# An antibody Fv against ATP11

The starting design is an antibody Fv whose loops sit on a largely hydrophobic surface of the ATP11 protein from Oligohymenophorea.

Target sequence, possibly one domain of the protein: MKLSLIERESRDNVVDIWMKYHNNRNENVAYAISKKEYQKLTDRVKQSPMFLMPVKKNENDGNHFMMIGQGQEKTFMYTFLEDFKNNQTNAQPYFVLTIFDELLDKKDIALVRGDIINYKIDKNQANMVLNYSLSSYLKDDLYNKFVYNFNHQTHEFSFDDFKSHFKLE

Starting design: VH: QVQLVQSGAEVKKPGASVKVSCKASGYISGPILINWMRQAPGQGLEWMGWIFPATGVTTYADKFQGRVTFTLDTSISTAYMELSRLRSDDTAVYYCARSRLLGYGTLEYWGQGTLVTVSS VL: DVVMTQSPLSLPVTLGQPASISCRSSQSLLLSNGLNILHWYLQKPGQSPQLLIYLASNRASGVPDRFSGSGSGTDFTLKISRVEAEDVGVYYCMQAFQDPLTFGQGTKLEIK

A model of the two together, with the target as the first chain:
Amino acid sequence: MKLSLIERESRDNVVDIWMKYHNNRNENVAYAISKKEYQKLTDRVKQSPMFLMPVKKNENDGNHFMMIGQGQEKTFMYTFLEDFKNNQTNAQPYFVLTIFDELLDKKDIALVRGDIINYKIDKNQANMVLNYSLSSYLKDDLYNKFVYNFNHQTHEFSFDDFKSHFKLE
Amino acid sequence: QVQLVQSGAEVKKPGASVKVSCKASGYISGPILINWMRQAPGQGLEWMGWIFPATGVTTYADKFQGRVTFTLDTSISTAYMELSRLRSDDTAVYYCARSRLLGYGTLEYWGQGTLVTVSS
Amino acid sequence: DVVMTQSPLSLPVTLGQPASISCRSSQSLLLSNGLNILHWYLQKPGQSPQLLIYLASNRASGVPDRFSGSGSGTDFTLKISRVEAEDVGVYYCMQAFQDPLTFGQGTKLEIK
Repeated sequence: MKLSLIERESRDNVVDIWMKYHNNRNENVAYAISKKEYQKLTDRVKQSPMFLMPVKKNENDGNHFMMIGQGQEKTFMYTFLEDFKNNQTNAQPYFVLTIFDELLDKKDIALVRGDIINYKIDKNQANMVLNYSLSSYLKDDLYNKFVYNFNHQTHEFSFDDFKSHFKLE
Repeated sequence: QVQLVQSGAEVKKPGASVKVSCKASGYISGPILINWMRQAPGQGLEWMGWIFPATGVTTYADKFQGRVTFTLDTSISTAYMELSRLRSDDTAVYYCARSRLLGYGTLEYWGQGTLVTVSS
Repeated sequence: DVVMTQSPLSLPVTLGQPASISCRSSQSLLLSNGLNILHWYLQKPGQSPQLLIYLASNRASGVPDRFSGSGSGTDFTLKISRVEAEDVGVYYCMQAFQDPLTFGQGTKLEIK
């Protein structure tokens, strides 16, 4: 979708068009954030680019696998921790978030698209990963405990607290 | 400055186990892996695996699977390597080394080494 | 496992002269992103190994510019333009393209 084609729409209509366009596709997920959220997110990604992200197999138990997320500028790349265990160097991304800031100043929005690569996670799992990633960077207590500490104060990062928060056991 | 300080030399009998420690100090930038290698006297280097301190997740080289265990005590920033059912050809200097997560396996900082001698 | 073969295994050199060490892998170490996942280490007498060159051609911090790395795919070379006394030790190449990580046999550099 070309963002210039929807530039004349109202903020709410732009978001509705964006969400509707991607909801009809199995290979993506979509979201939108405010300018304030965008600025906080991009500042924190620059400070702390790496994070852990669980992918739950079910909402009702702790059954999951782990991804490693890496943010750079307006892109997040996600690799499976298990692939990393099997080959540290050749772990390939299977989910990618892209943030589009073309309408940031004009409409107070940044559009987010998550692209599923080779169908290794489903759309529901991709939506959860998108939302958990954004909340981990945007909510101050989650950022400090699980992102900042992971990048800068590794001995302060509590994997037990992480597992408890995401209900992984 | 990152420093990795290992425990002292050990002498063991065949069939016993040895536990080598590796304590990290200094500024930590980004998430890391602790790798373990060994070097038999007069020979080259052999990679044994790694532990990811943030999660406790481990990877072992197939040769050592079932005999080696990596553990952590995060309260004192220390990683451990335990090798069981020792035999004389396990005599070697054992090294820990740091790599960066997603850093292409580059072993940037090495411990000073721990000599383990296995003799009857 | 990826087999790493170094040559020569013993390298006597006159001070001030160049030195060259070859490393060959049993399979390509070239990732799709164009990086060669090959690293060089120096183990000085009585010391632990230290990183010299990473990703085939990048000098580690504090490594003098007389050290250079080159090569791609399966064939890699470490060069020292002018050997100094402090360069004595055993040089190892290591691949990290595929687990298990594997080292070459080592090249012992000695002053004649």

All structures and outcomes here are computed, and none has been confirmed by experiment. Binder residues are marked HC (heavy chain) or LC (light chain) and numbered sequentially along each chain.

HC L33, W50, L101 and L102 gather around target F84, while HC P31, F52 and A54 meet target F150. HC G30 and T59 form hydrogen bonds to the backbone of target N151 and K85, respectively. LC L31, I37 and A96 engage target T89, which lies in a loop.

## LC I37L

This change lowers predicted affinity relative to the starting design. LC I37, in CDR-L1, rests against target T89, but the mutant cannot be placed reliably on the target. Leucine is the same size as isoleucine, so branching near the backbone may be what matters. Isoleucine stays.

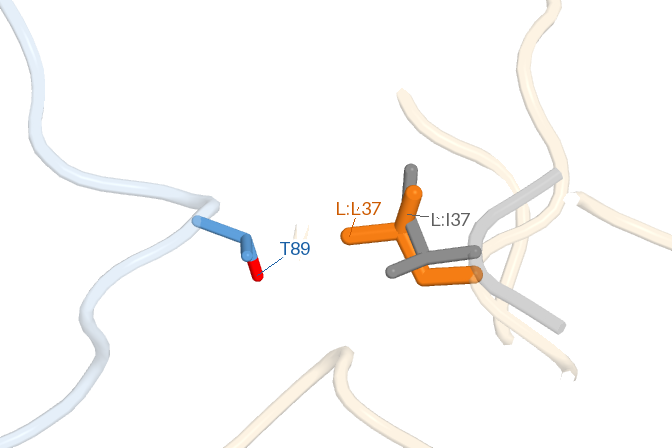
LC I37L beside target T89, with the old side chain gray, the new one orange and target residues blue. In every panel, a dashed line is a polar contact in that particular model; only those that persist from model to model count as bonds in the text.

## HC R100H

If tested, this mutant is expected to fall far behind the running best. HC R100, in CDR-H3, has no consistent contact with the target, yet histidine leaves the binding mode uncertain. Contacts do not explain the loss, though arginine may support the loop carrying HC L101 and L102. The change is dropped.

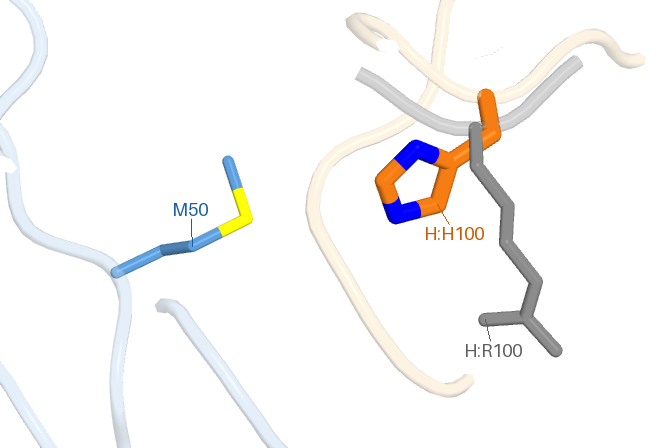
HC R100H shown with target M50.

## HC I28L and LC F97M

Predicted affinity goes down with this pair. In CDR-H1, HC I28 grazes target N151, H152 and T154, whereas leucine grazes only H152. In CDR-L3, LC F97 brushes target N87, T89 and N90, and its replacement forms a backbone hydrogen bond to T89. LC L31 also shifts from target T89 to N90.

An added hydrogen bond evidently does not guarantee a gain. Neither change can be blamed alone, and neither is kept.

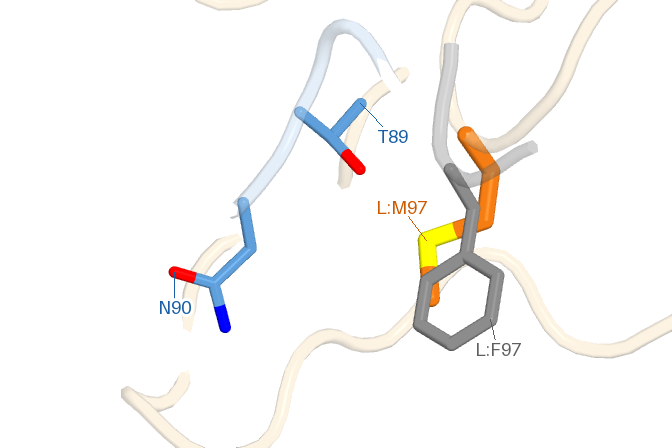
LC F97M shown with target T89 and N90.

## HC L102M

For this mutant, modelled binding is stronger. At this CDR-H3 position, both side chains lie against target M50, on a strand, and F84, on a helix. With those partners unchanged, the gain may come from flexible, unbranched methionine fitting the hydrophobic surface more closely. The mutant becomes the running best.

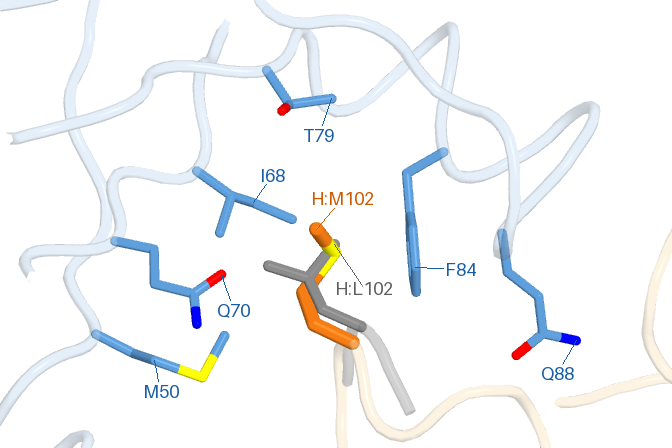
HC L102M among target M50, I68, Q70, T79, F84 and Q88.

## HC W50I and HC A54Y

Together these changes sharply lower predicted affinity. In CDR-H2, HC W50 covers target F84 and K85, and HC A54 nestles against target F150 and F157. The mutant has no dependable placement. Removing a broad aromatic face could cost packing, and adding one in place of a methyl group could cause crowding, but the effects cannot be separated. Both changes are discarded.

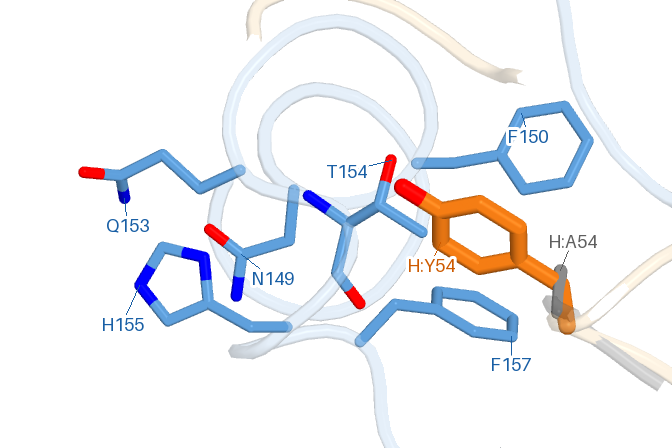
HC A54Y laid onto the earlier design's pose, with target N149, F150, Q153, T154, H155 and F157.

## HC A54L

This mutant is predicted to finish far behind the running best. Alanine's contacts with target F150 and F157 give way to an uncertain binding mode. Leucine generally suits aromatic neighbors, so the likely difficulty is a lack of room. Alanine is retained.

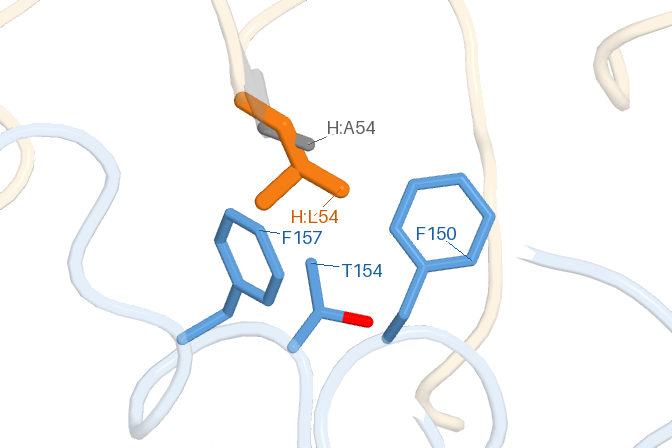
HC A54L shown with target F150, T154 and F157.

## HC L33F

Computed affinity drops steeply. HC L33, in CDR-H1, belongs to the cluster around target F84, and phenylalanine here yields no trustworthy arrangement of the complex. A rigid ring may be too bulky for a site shared with several other side chains. Leucine remains.

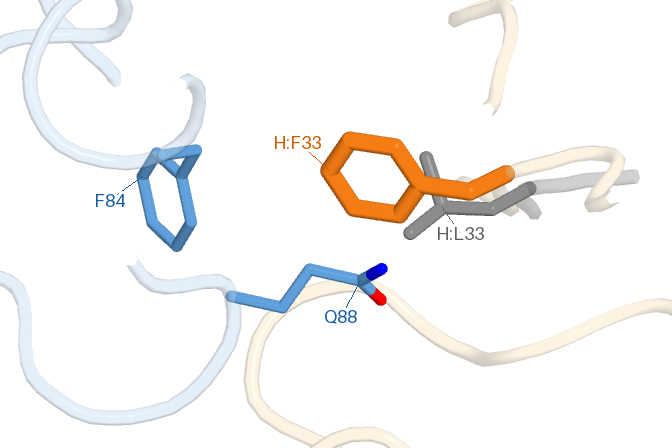
HC L33F shown with target F84 and Q88.

## HC Y27L

For HC Y27L, predicted binding is stronger. The CDR-H1 tyrosine leans on target H152 and forms a hydrogen bond to its backbone, while leucine makes no lasting target contact. The lost contacts do not account for the gain; perhaps the loop settles more easily without the ring. The change joins HC L102M in the running best.

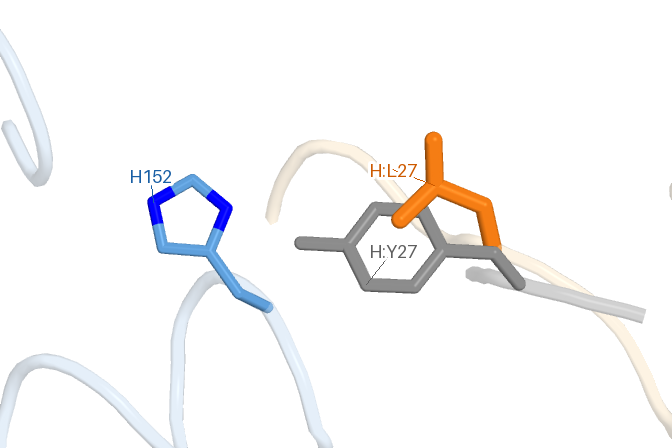
HC Y27L shown with target H152.

## HC I32Y

This change greatly reduces predicted affinity. HC I32, in CDR-H1, has no regular target partner, and tyrosine only skims target N151. HC F52 gains contact with target I68, but HC G30 loses its backbone hydrogen bond with target N151, and HC A54 parts from target F157. The larger side chain may displace neighbors that do the binding. It is not carried forward.

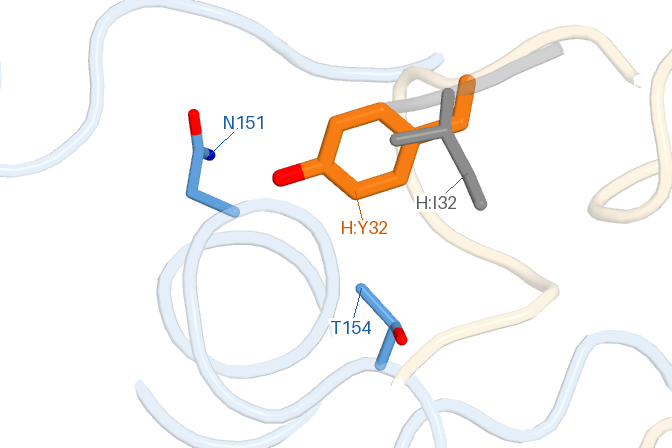
HC I32Y shown with target N151 and T154.

## HC S29T and HC A54V

In a test, this pair is expected to come out about level with the running best. In CDR-H1, HC S29 lightly touches target N151, and threonine extends that touch to H152 and T154. Valine at HC 54 preserves packing against target F150 and F157. HC G30 adds a backbone hydrogen bond to target T154, and HC Y104 picks up contact with target T89.

Compact valine thus seems tolerable where leucine is not, at least alongside HC S29T. Neither change is adopted.

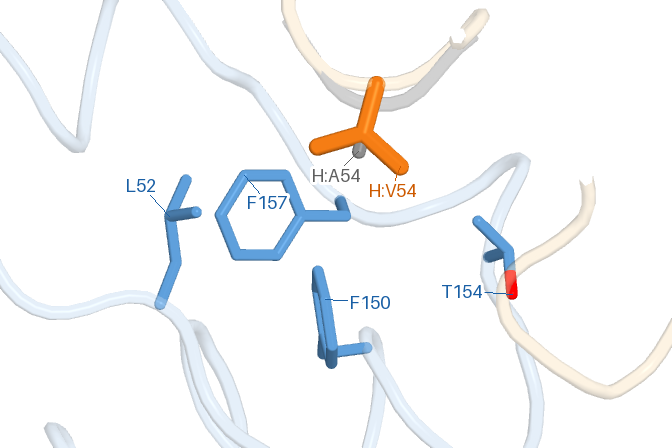
HC A54V shown with target L52, F150, T154 and F157.

## HC T55I and LC D99N

Predicted affinity rises by a large margin. In CDR-H2, HC T55 contacts target L52 and F159, while the more hydrophobic isoleucine keeps only F159. In CDR-L3, LC D99 merely brushes target K85 through Q88, whereas asparagine forms hydrogen bonds to the backbone of K85 and N86. Target T89 also gains packing from HC Y104 and a backbone hydrogen bond from LC F97.

Unlike charged aspartate, an asparagine side chain can donate hydrogen bonds to backbone carbonyls. That plausibly helps, though the credit cannot be divided between the changes. Both enter the running best.

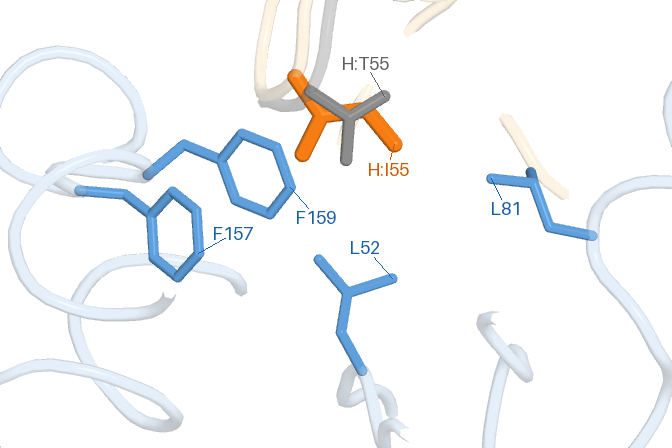
HC T55I shown with target L52, L81, F157 and F159.

## HC A54G

For this mutant, modelled binding is weaker. In the running best, alanine sits against target F150; glycine makes only glancing contact with target T154, F157 and F159. Losing the methyl group probably removes useful packing and may loosen the loop. Alanine stays, in a site that appears to need a small side chain.

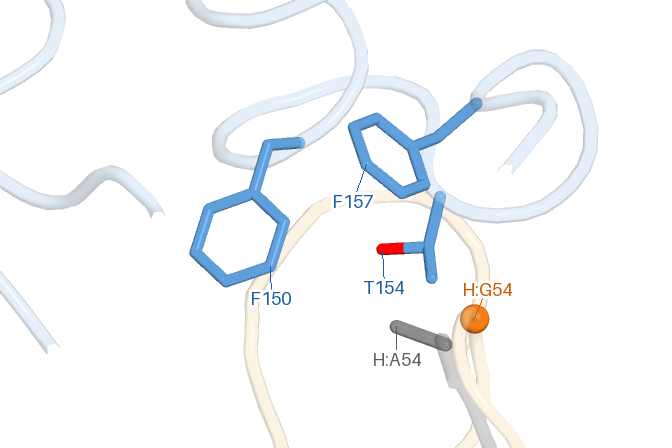
HC A54G shown with target F150, T154 and F157.

## HC Y104Q

This change leaves predicted affinity about the same. Tyrosine and glutamine both reach from CDR-H3 to lie against target T89, suggesting that this small, partly polar partner does not require an aromatic ring. The running best keeps tyrosine.

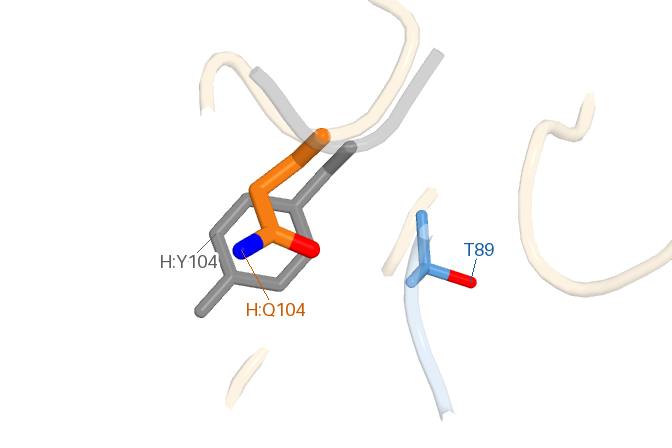
HC Y104Q shown with target T89.

## LC I37V

If tested, this mutant is expected to roughly match the running best. Valine maintains isoleucine's contact with target T89. Both branch at the beta carbon, unlike leucine, which supports the idea that shape matters here. Isoleucine is retained.

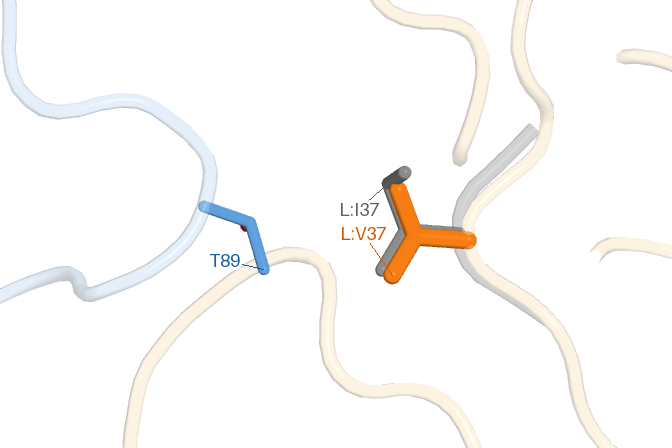
LC I37V shown with target T89.

## HC L101F and LC L31D

Computed affinity falls sharply. In CDR-H3, HC L101 contacts target I68 and F84, and phenylalanine adds L81 and F150. In CDR-L1, LC L31 rests on target N90, whereas aspartate only grazes T89. HC P31 gains contact with target N151, but LC A96 loses its backbone hydrogen bond to target T89.

The ring may shift the interface, or the new charge may be poorly accommodated beside the target loop. The pair does not distinguish these possibilities, and both changes are dropped.

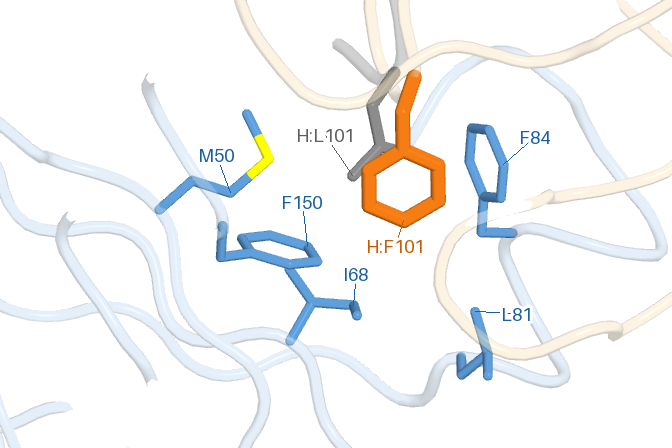
HC L101F among target M50, I68, L81, F84 and F150.

## The final design

The overall best carries HC Y27L, HC T55I, HC L102M and LC D99N. It is predicted to bind far better than the starting design, and its interface is modelled with confidence.

Final sequence: VH: QVQLVQSGAEVKKPGASVKVSCKASGLISGPILINWMRQAPGQGLEWMGWIFPAIGVTTYADKFQGRVTFTLDTSISTAYMELSRLRSDDTAVYYCARSRLMGYGTLEYWGQGTLVTVSS VL: DVVMTQSPLSLPVTLGQPASISCRSSQSLLLSNGLNILHWYLQKPGQSPQLLIYLASNRASGVPDRFSGSGSGTDFTLKISRVEAEDVGVYYCMQAFQNPLTFGQGTKLEIK

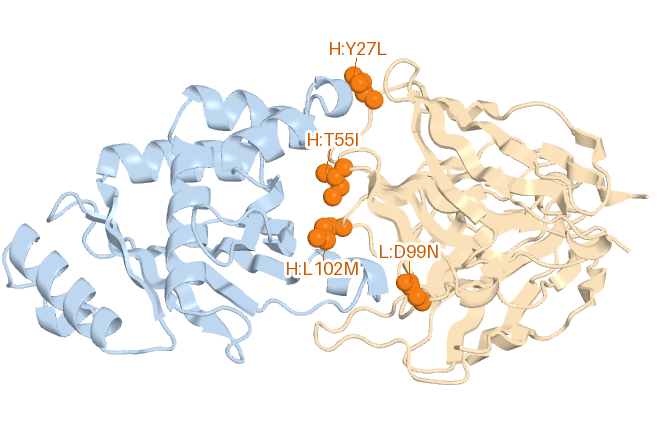
The final complex, with the target pale blue, the binder pale orange and side chains that differ from the start as orange spheres.

## What this target wants from a binder

The predictions favor closely fitted hydrophobic side chains over target M50, I68, F84, F150 and F159. Around target F84, that means leucine at HC 33 and methionine at HC 102, alongside the retained HC W50 and L101. Target F150 is met by HC P31, F52 and a small residue at HC 54, either alanine or possibly valine. Isoleucine at HC 55 and asparagine at LC 99 are favored as a pair.

The favored design also holds the target backbone through hydrogen bonds from HC G30, HC T59 and LC N99. Target T89 bonds to the backbone of LC A96 and F97, appears to prefer a beta-branched residue at LC 37, and accepts tyrosine or glutamine at HC 104.

The predictions argue against aromatic bulk at HC 32 or 33, leucine or glycine at HC 54, leucine at LC 37 and histidine at HC 100. They also reward attention to residues without steady target contacts: leucine is preferred to tyrosine at HC 27, even though it gives up a hydrogen bond.